A glutamate sat among tryptophan, tyrosine, methionine and leucine side chains on the target, bacterial NADH-quinone oxidoreductase subunit C, putting a negative charge in a largely greasy patch. A 67-residue minibinder faced this site with its second and third helices.

Target sequence: MSDTVLIDKVKTRFGAKVLESHDFRGDQTLTVEKSIIVELLEWLRDDPETDMCYLMDLTCVDYLDRKKERFEVVYHLFSLKFNHRIRIKCPVDEDDCEIDSVCPLFKSANWYEREVWDMYGVKFRNHPKLKRILLYEDFKGHPLRKDYPVNKRQPLIGPMN

Starting binder: GPDFEFESPEEVIKEARRVIRESKETGDKREARRMIRQAMKYLDELDQNSEEGKEFKRLVLEFYLDN

Modelled complex:
Amino acid sequence: MSDTVLIDKVKTRFGAKVLESHDFRGDQTLTVEKSIIVELLEWLRDDPETDMCYLMDLTCVDYLDRKKERFEVVYHLFSLKFNHRIRIKCPVDEDDCEIDSVCPLFKSANWYEREVWDMYGVKFRNHPKLKRILLYEDFKGHPLRKDYPVNKRQPLIGPMN
Amino acid sequence: GPDFEFESPEEVIKEARRVIRESKETGDKREARRMIRQAMKYLDELDQNSEEGKEFKRLVLEFYLDN
């Protein structure tokens, strides 16, 4: 299946909610409004012509001072049936710093969403247990944010280790 | 790169520790990142007060914050 076919199918189904797309050497990427993330990933997983059955990764990028929306949540999906992958990017505004959880669709999202919450402070609505996974729960702040203080003296591992 | 497949959470932590430390020596972070992403599902299964759990969290935090 050509990469252009998949991007075109998503644009046909979701229209103006697809904000940008590109294909670089077979690496297809779509940037979409965060409001459609659950519906889009469910369709990508369940449609027999896309069959994106694995969420390989879920990450976040902090674009402080480089983009209008500060954060970008990035989803990497893979189809074993077609040996295809796709990257989905969702801009997330710092002033509305949340997005719907995709845990109902992919078990692996549980851990990845907790990591993004822990490190960047993007909330995942309806996550079954949205708590820090690397830092201790009462840690103040999100240390992968670009404006996290360089000389902050807060220990990264809790005092009791 | 190869997919990491392990028989136990303890084995995952041991291998993650190895690849993270090697990435610091080589400067190539791709393998360590893949290993960390595969290992994340085991973090909730580990006793967070265990020495293995604490060591894994420390290594991952250092890896992320040194980037």

Every structure and change in binding here was predicted by a computer model, not measured.

Binder helix 2 lay against the target's D57, W111, R114 and that glutamate, E115, while helix 3 covered hydrophobic target loops. Each step added mutations to the parent sequence, the best binder up to that point.

## Step 1: K54N+K57W+L65I

On helix 3, K54 grazed target M160, K57 lay against target L134, and L65 nestled among target P143, L144 and L156. Predicted affinity was much lower. No reliable pose emerged, so contacts could not show which mutation was responsible.

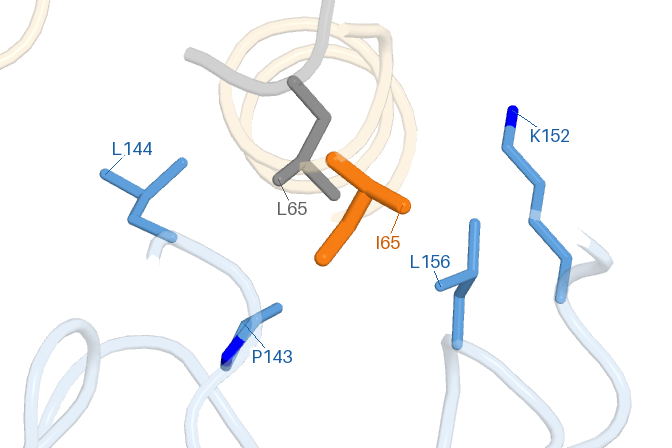
L65I beside target P143, L144 and L156, with the old side chain gray, the new one orange and target residues blue. Throughout, dashed lines are the polar contacts of just the one model drawn; a bond that most other predictions lack is treated as absent in the text.

## Step 2: R37F+Y64L+L65K

R37, on helix 2, formed salt bridges with target D57 and E115. Y64 hydrogen-bonded to that same glutamate and, with L65, covered target L144. The variant was expected to be a far weaker binder and had no dependable pose. Removing polar partners of E115 while adding charge to a greasy patch may have been costly.

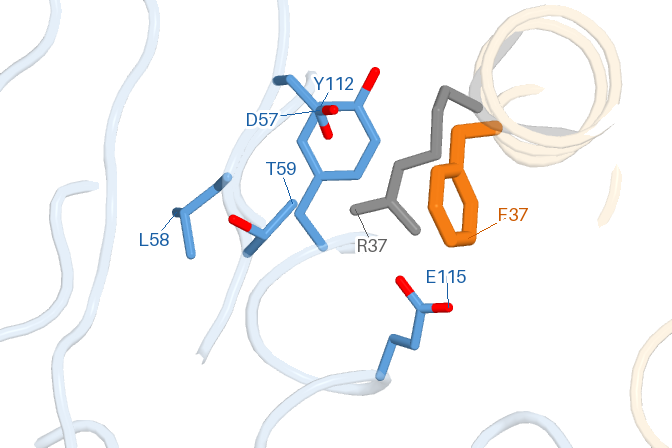
R37F, overlaid on the parent's pose, near target D57, Y112 and E115.

## Step 3: R37A+D44E+L65K

Alongside R37 and L65, this step changed D44, the helix 2 partner of target R114. The combination was predicted to weaken binding greatly, and its placement was uncertain. D44E preserved the charge, making the other mutations likelier suspects.

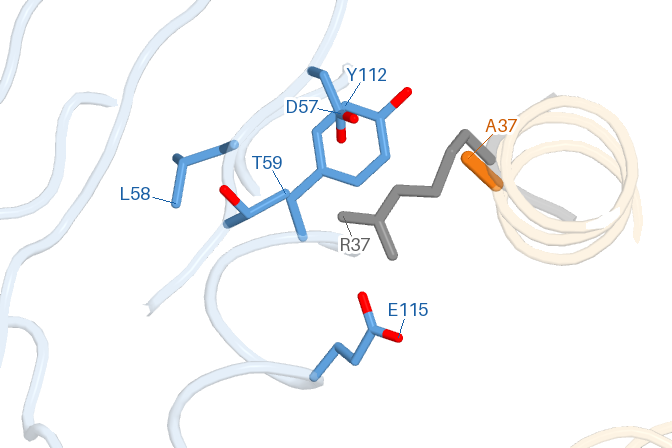
R37A, superimposed on the parent's pose, with target D57, L58 and E115.

## Step 4: R37A+K54D+L65H

Besides its salt bridges, R37 hydrogen-bonded to the backbone of target L58. K54 sat at the rim, and L65 against the hydrophobic loops. Predicted affinity was again far lower, with no trustworthy pose. Histidine may have been too polar to replace leucine, though it was not tested alone.

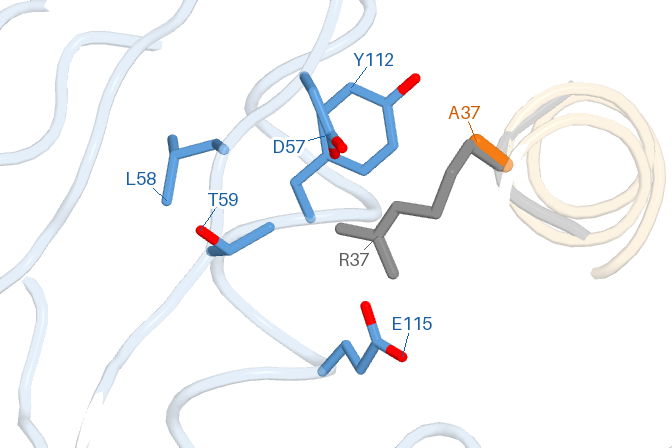
R37A, placed on the parent's pose, beside target D57, Y112 and E115.

## Step 5: D44Y+R58E+L65K

D44 paired with target R114, R58 leaned on target I157, and L65 touched target L156 and nearby residues. This was expected to be a much weaker binder, and it could not be placed reliably. Every variant so far had altered position 65, hinting at a sensitive spot, but always alongside other mutations.

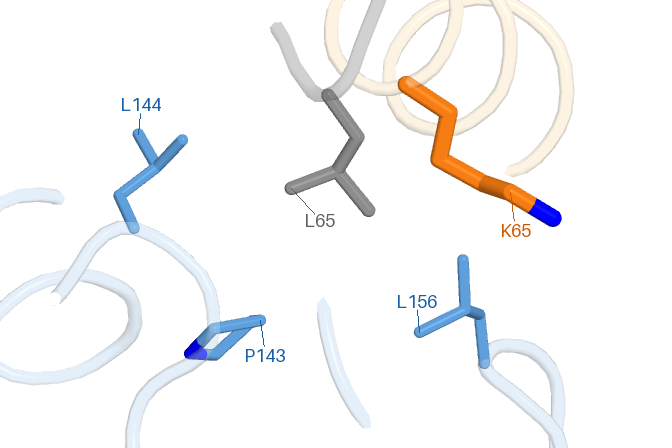
L65K, overlaid on the parent's pose, among target P143, L144 and L156.

## Step 6: K41M+K54R+L65M

K41 rested on target W111, K54 hardly reached target M160, and L65 occupied its loop patch. Predicted affinity was higher, and the variant became the parent sequence.

M41 stayed on W111, plausibly suiting the ring better than a charged lysine. R54 met target I157 and M160 and hydrogen-bonded to the backbone of target G158. M65 kept target P143 and L156, perhaps because methionine is both greasy and flexible. No single mutation could claim the gain.

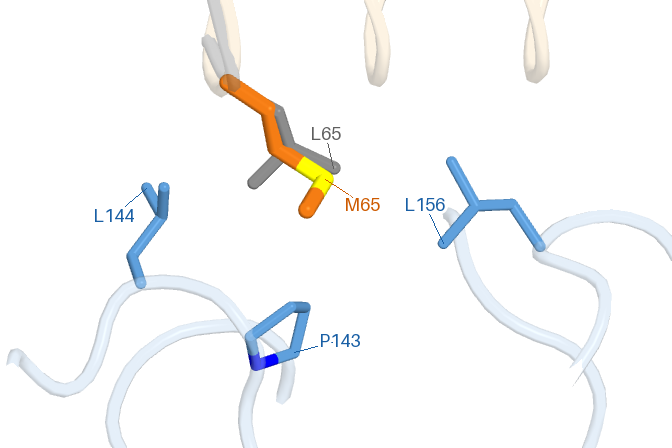
L65M with target P143, L144 and L156.

## Step 7: R37P+D44E+L61V

R37 and D44 held their salt bridges, while L61 sat among target M119, L134, L135 and L156. These mutations were predicted to weaken binding sharply.

The binder shifted, with P37 against target W111, Y112 and E115, and V61 against target L156 and I157. E44 kept its salt bridge, but binder R54 lost its hydrogen bond. Proline lacks the backbone hydrogen a helix relies on, so it may have distorted helix 2.

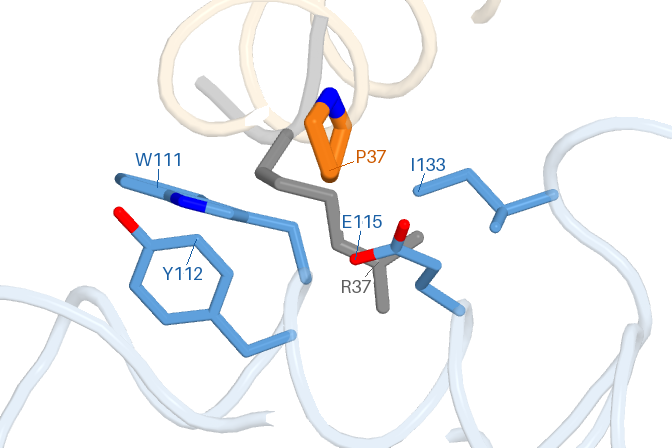
R37P, with the old binder overlaid on the new pose, near target W111, Y112 and E115.

## Step 8: R37K+L43R+K57N

R37 bridged target D57 and E115, while L43 and K57 touched target I133 and L134, respectively. The result was expected to be a weaker binder.

K37 kept the salt bridges, R43 still met I133, and N57 added a hydrogen bond to the L134 backbone, although binder M40 left E115. These contacts explained little. Placing a charge against isoleucine was one possible cost.

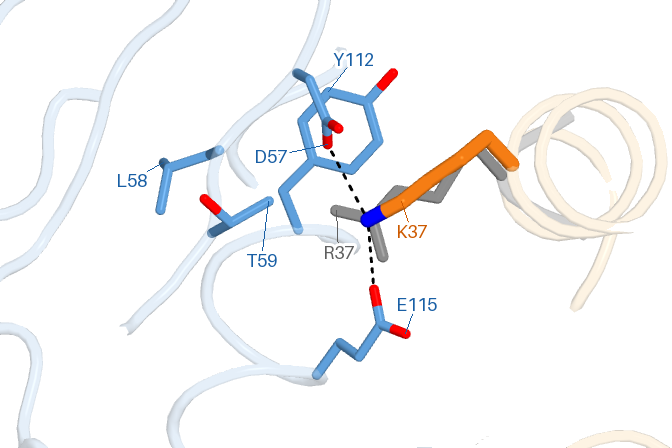
R37K beside target D57, Y112 and E115.

## Step 9: R30M+R37I

R30 had no lasting contact with the target, whereas R37 had its salt bridges and touched target Y112. The pair was predicted to strengthen binding and was carried into the parent sequence.

I37 settled against target W111 and Y112, while M30 still had no regular partner. Binder R33 gained a salt bridge to E115, and binder D44 a hydrogen bond to W111. The work seemed to have been divided, with isoleucine covering the aromatic rings and R33 answering the charge, though R30M may also have contributed.

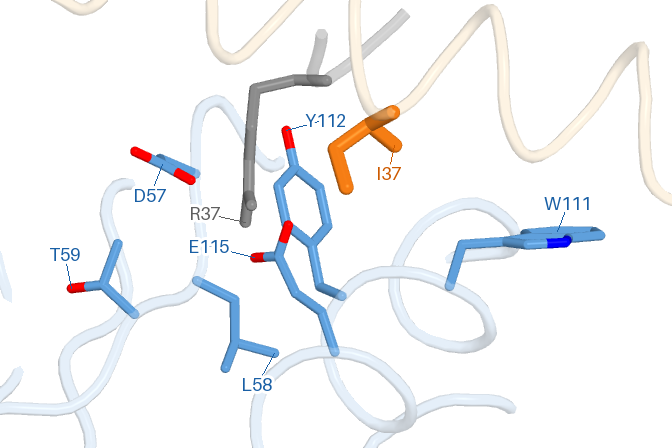
R37I with target D57, W111, Y112 and E115.

## Step 10: I37A+D44E+R54K

I37 covered the target's aromatic pair, D44 engaged target W111 and R114, and R54 reached target G158 and M160. Predicted affinity was much lower.

A37 still touched the rings, and E44 paired with target R114 and K129, but the W111 hydrogen bond disappeared and K54 lost steady contact. Alanine's smaller surface and the altered shapes of the charged side chains probably outweighed the extra salt bridge.

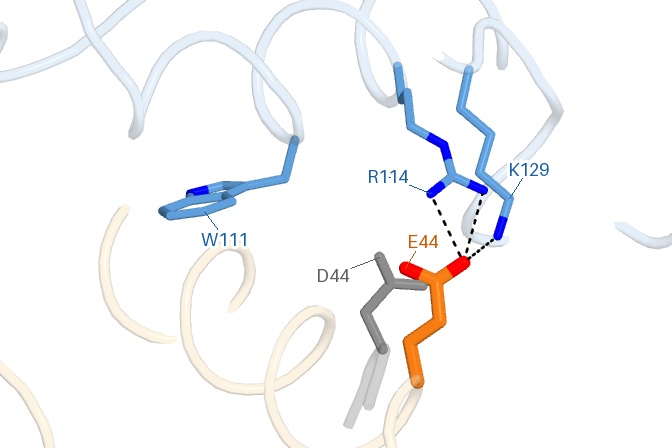
D44E near target W111, R114 and K129.

## Step 11: M41K+R54K+M65A

M41 lay on target W111, R54 on target M160, and M65 on target P143 and L156. This variant was expected to be a far weaker binder, and no convincing pose was found. It restored the starting lysines and left only a methyl group at position 65, presumably too little to cover the loop patch.

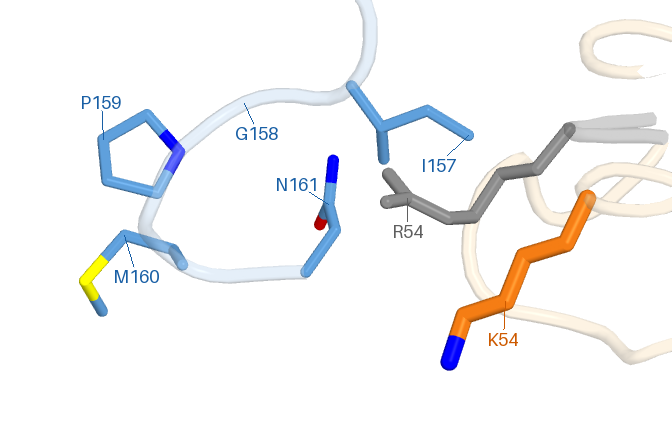
R54K alongside target I157, G158 and M160.

## Step 12: R34A+Y64K

R34 hydrogen-bonded to target Y54. Y64 did so to target E115 while resting on target L134 and L144. The mutations were predicted to weaken binding substantially.

A34 lost steady contact. K64 formed a salt bridge with E115 but gave up the leucines, suggesting that charge pairing could not replace the ring's packing.

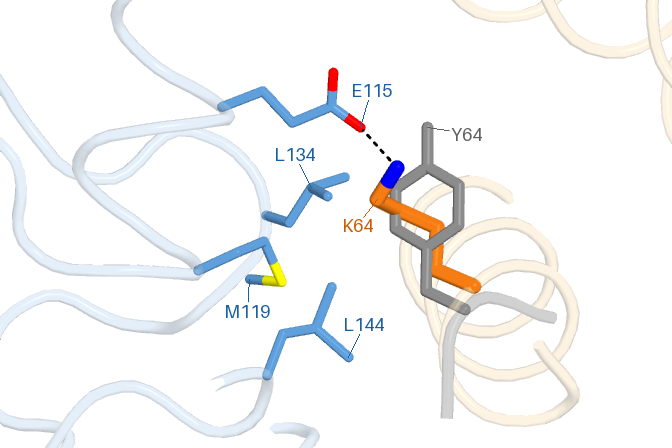
Y64K with target E115, L134 and L144.

## Step 13: I37L+M41V+K57M

I37 and M41 shared target W111, and K57 lay along target L134. Predicted affinity was lower.

The replacements kept those partners, and L37 also reached target E115 and I133. Despite further gains nearby, binder M40 lost E115 and L134, and D44 lost its hydrogen bond to W111. Side-chain shape may therefore have mattered as well as greasiness.

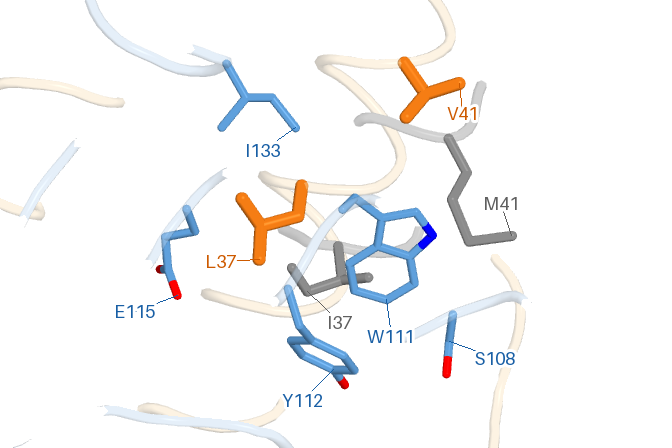
I37L+M41V near target W111, Y112, E115 and I133.

## Step 14: K14R+M40L+L61V

K14, on helix 1, made no persistent target contact. M40 touched target W111, E115, I133 and L134, and L61 sat among target M119, L134, L135 and L156. The variant was expected to be a stronger binder and became the parent sequence.

R14 remained uninvolved, L40 touched just I133 and L134, and V61 kept leucine's partners. Binder K57 gained a hydrogen bond to the I133 backbone, R58 reached L156 and Y64 reached M119, while R54 lost its hydrogen bond and M65 left L156. More compact side chains may have let helix 3 settle differently. L61V had also appeared in step 7, so that loss probably owed more to the accompanying mutations.

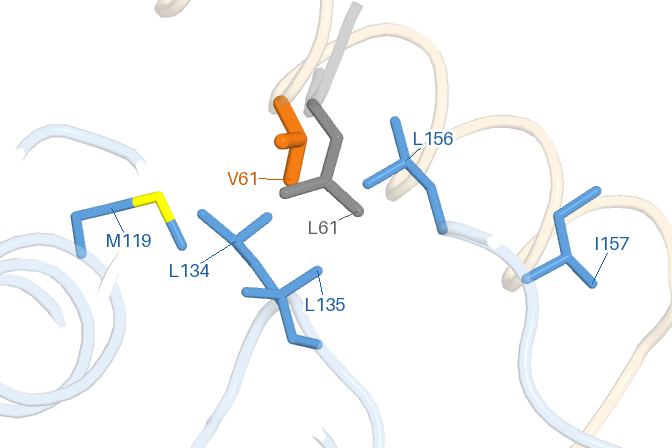
L61V among target M119, L134, L135 and L156.

## Step 15: P2Y+D3N+Y64K

P2 and D3, in the binder's opening loop, had no regular target partners. Y64 contacted target E115, M119, L134 and L144. Predicted affinity was far lower.

Y2 and N3 stayed off the interface. K64 paired with E115 and kept the leucines, but neither it nor binder V61 touched M119. Losing the tyrosine was the likeliest cause.

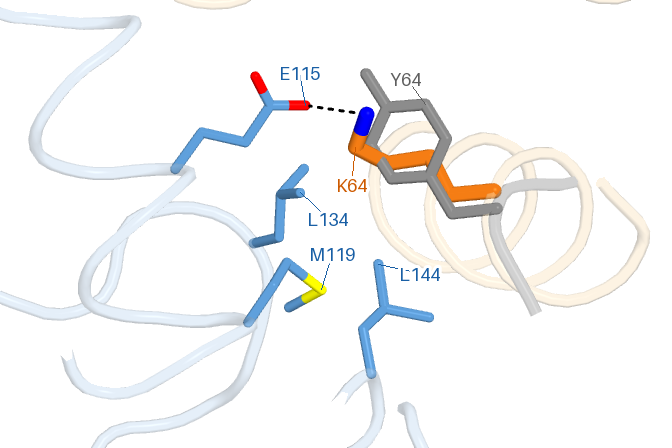
Y64K beside target E115, M119, L134 and L144.

## Step 16: P2Y+R34A+Y64K

P2 lay outside the interface, R34 only brushed target Y54, and Y64 held target E115 and its greasy neighbors. This set, too, was predicted to weaken binding greatly.

Y2 and A34 made no lasting contacts, and K64 again formed its salt bridge while losing target M119. Though never isolated, Y64K had accompanied a large drop every time, suggesting that a thin, charged chain filled this space poorly.

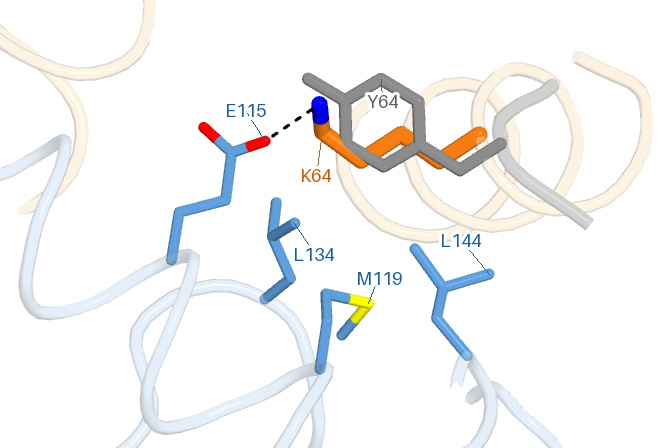
Y64K amid target E115, M119, L134 and L144.

## Step 17: M41S+E45Q

M41 rested on target W111, which E45 only skimmed. The variant was expected to be a much weaker binder. Both S41 and Q45 touched W111, so contacts alone did not explain the drop. Small, polar serine probably covered less of the ring.

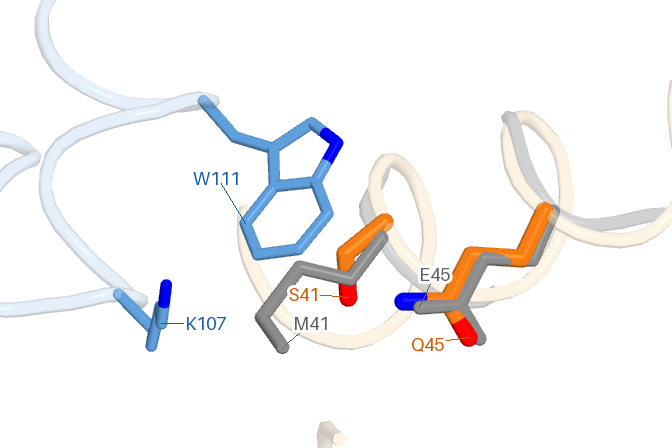
M41S+E45Q near target K107 and W111.

## What the predictions favored

The best design came from step 14, with predicted affinity far higher than the starting binder's. It carried K14R+R30M+R37I+M40L+K41M+K54R+L61V+L65M.

Final binder: GPDFEFESPEEVIREARRVIRESKETGDKMEARRMIIQALMYLDELDQNSEEGREFKRLVVEFYMDN

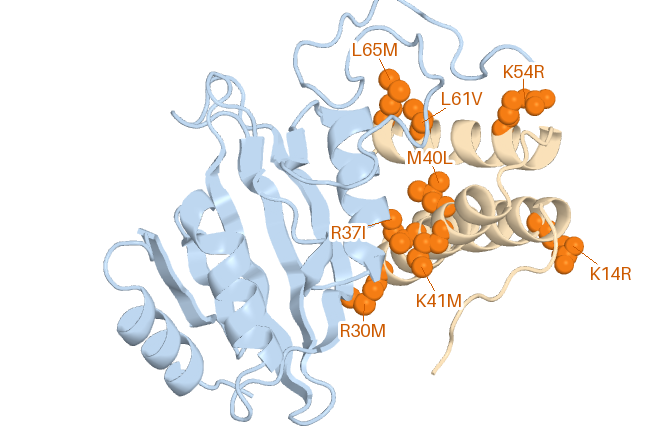
The final complex, with the target pale blue, the binder pale orange and side chains that differ from the start as orange spheres.

Because mutations came in groups, preferences at single positions remained inferences. On binder helix 2, the predictions favored substantial hydrophobic side chains, I37 and M41, over target Y112 and W111, with L40 against target I133 and L134. Charged residues flanked them: R33 for target D57 and E115, and the short D44 for target R114 and W111.

On helix 3, they favored compact V61 among the target's hydrophobic side chains, M65 on target P143 and L144, and the long R54 and K57 along the target loops. Y64 offered both a hydroxyl for target E115 and a ring for its greasy surroundings.

The predictions argued against proline within helix 2, very small side chains at binder positions 37 and 41, charged or tiny ones at 65, and giving up the tyrosine at 64, even in exchange for a salt bridge.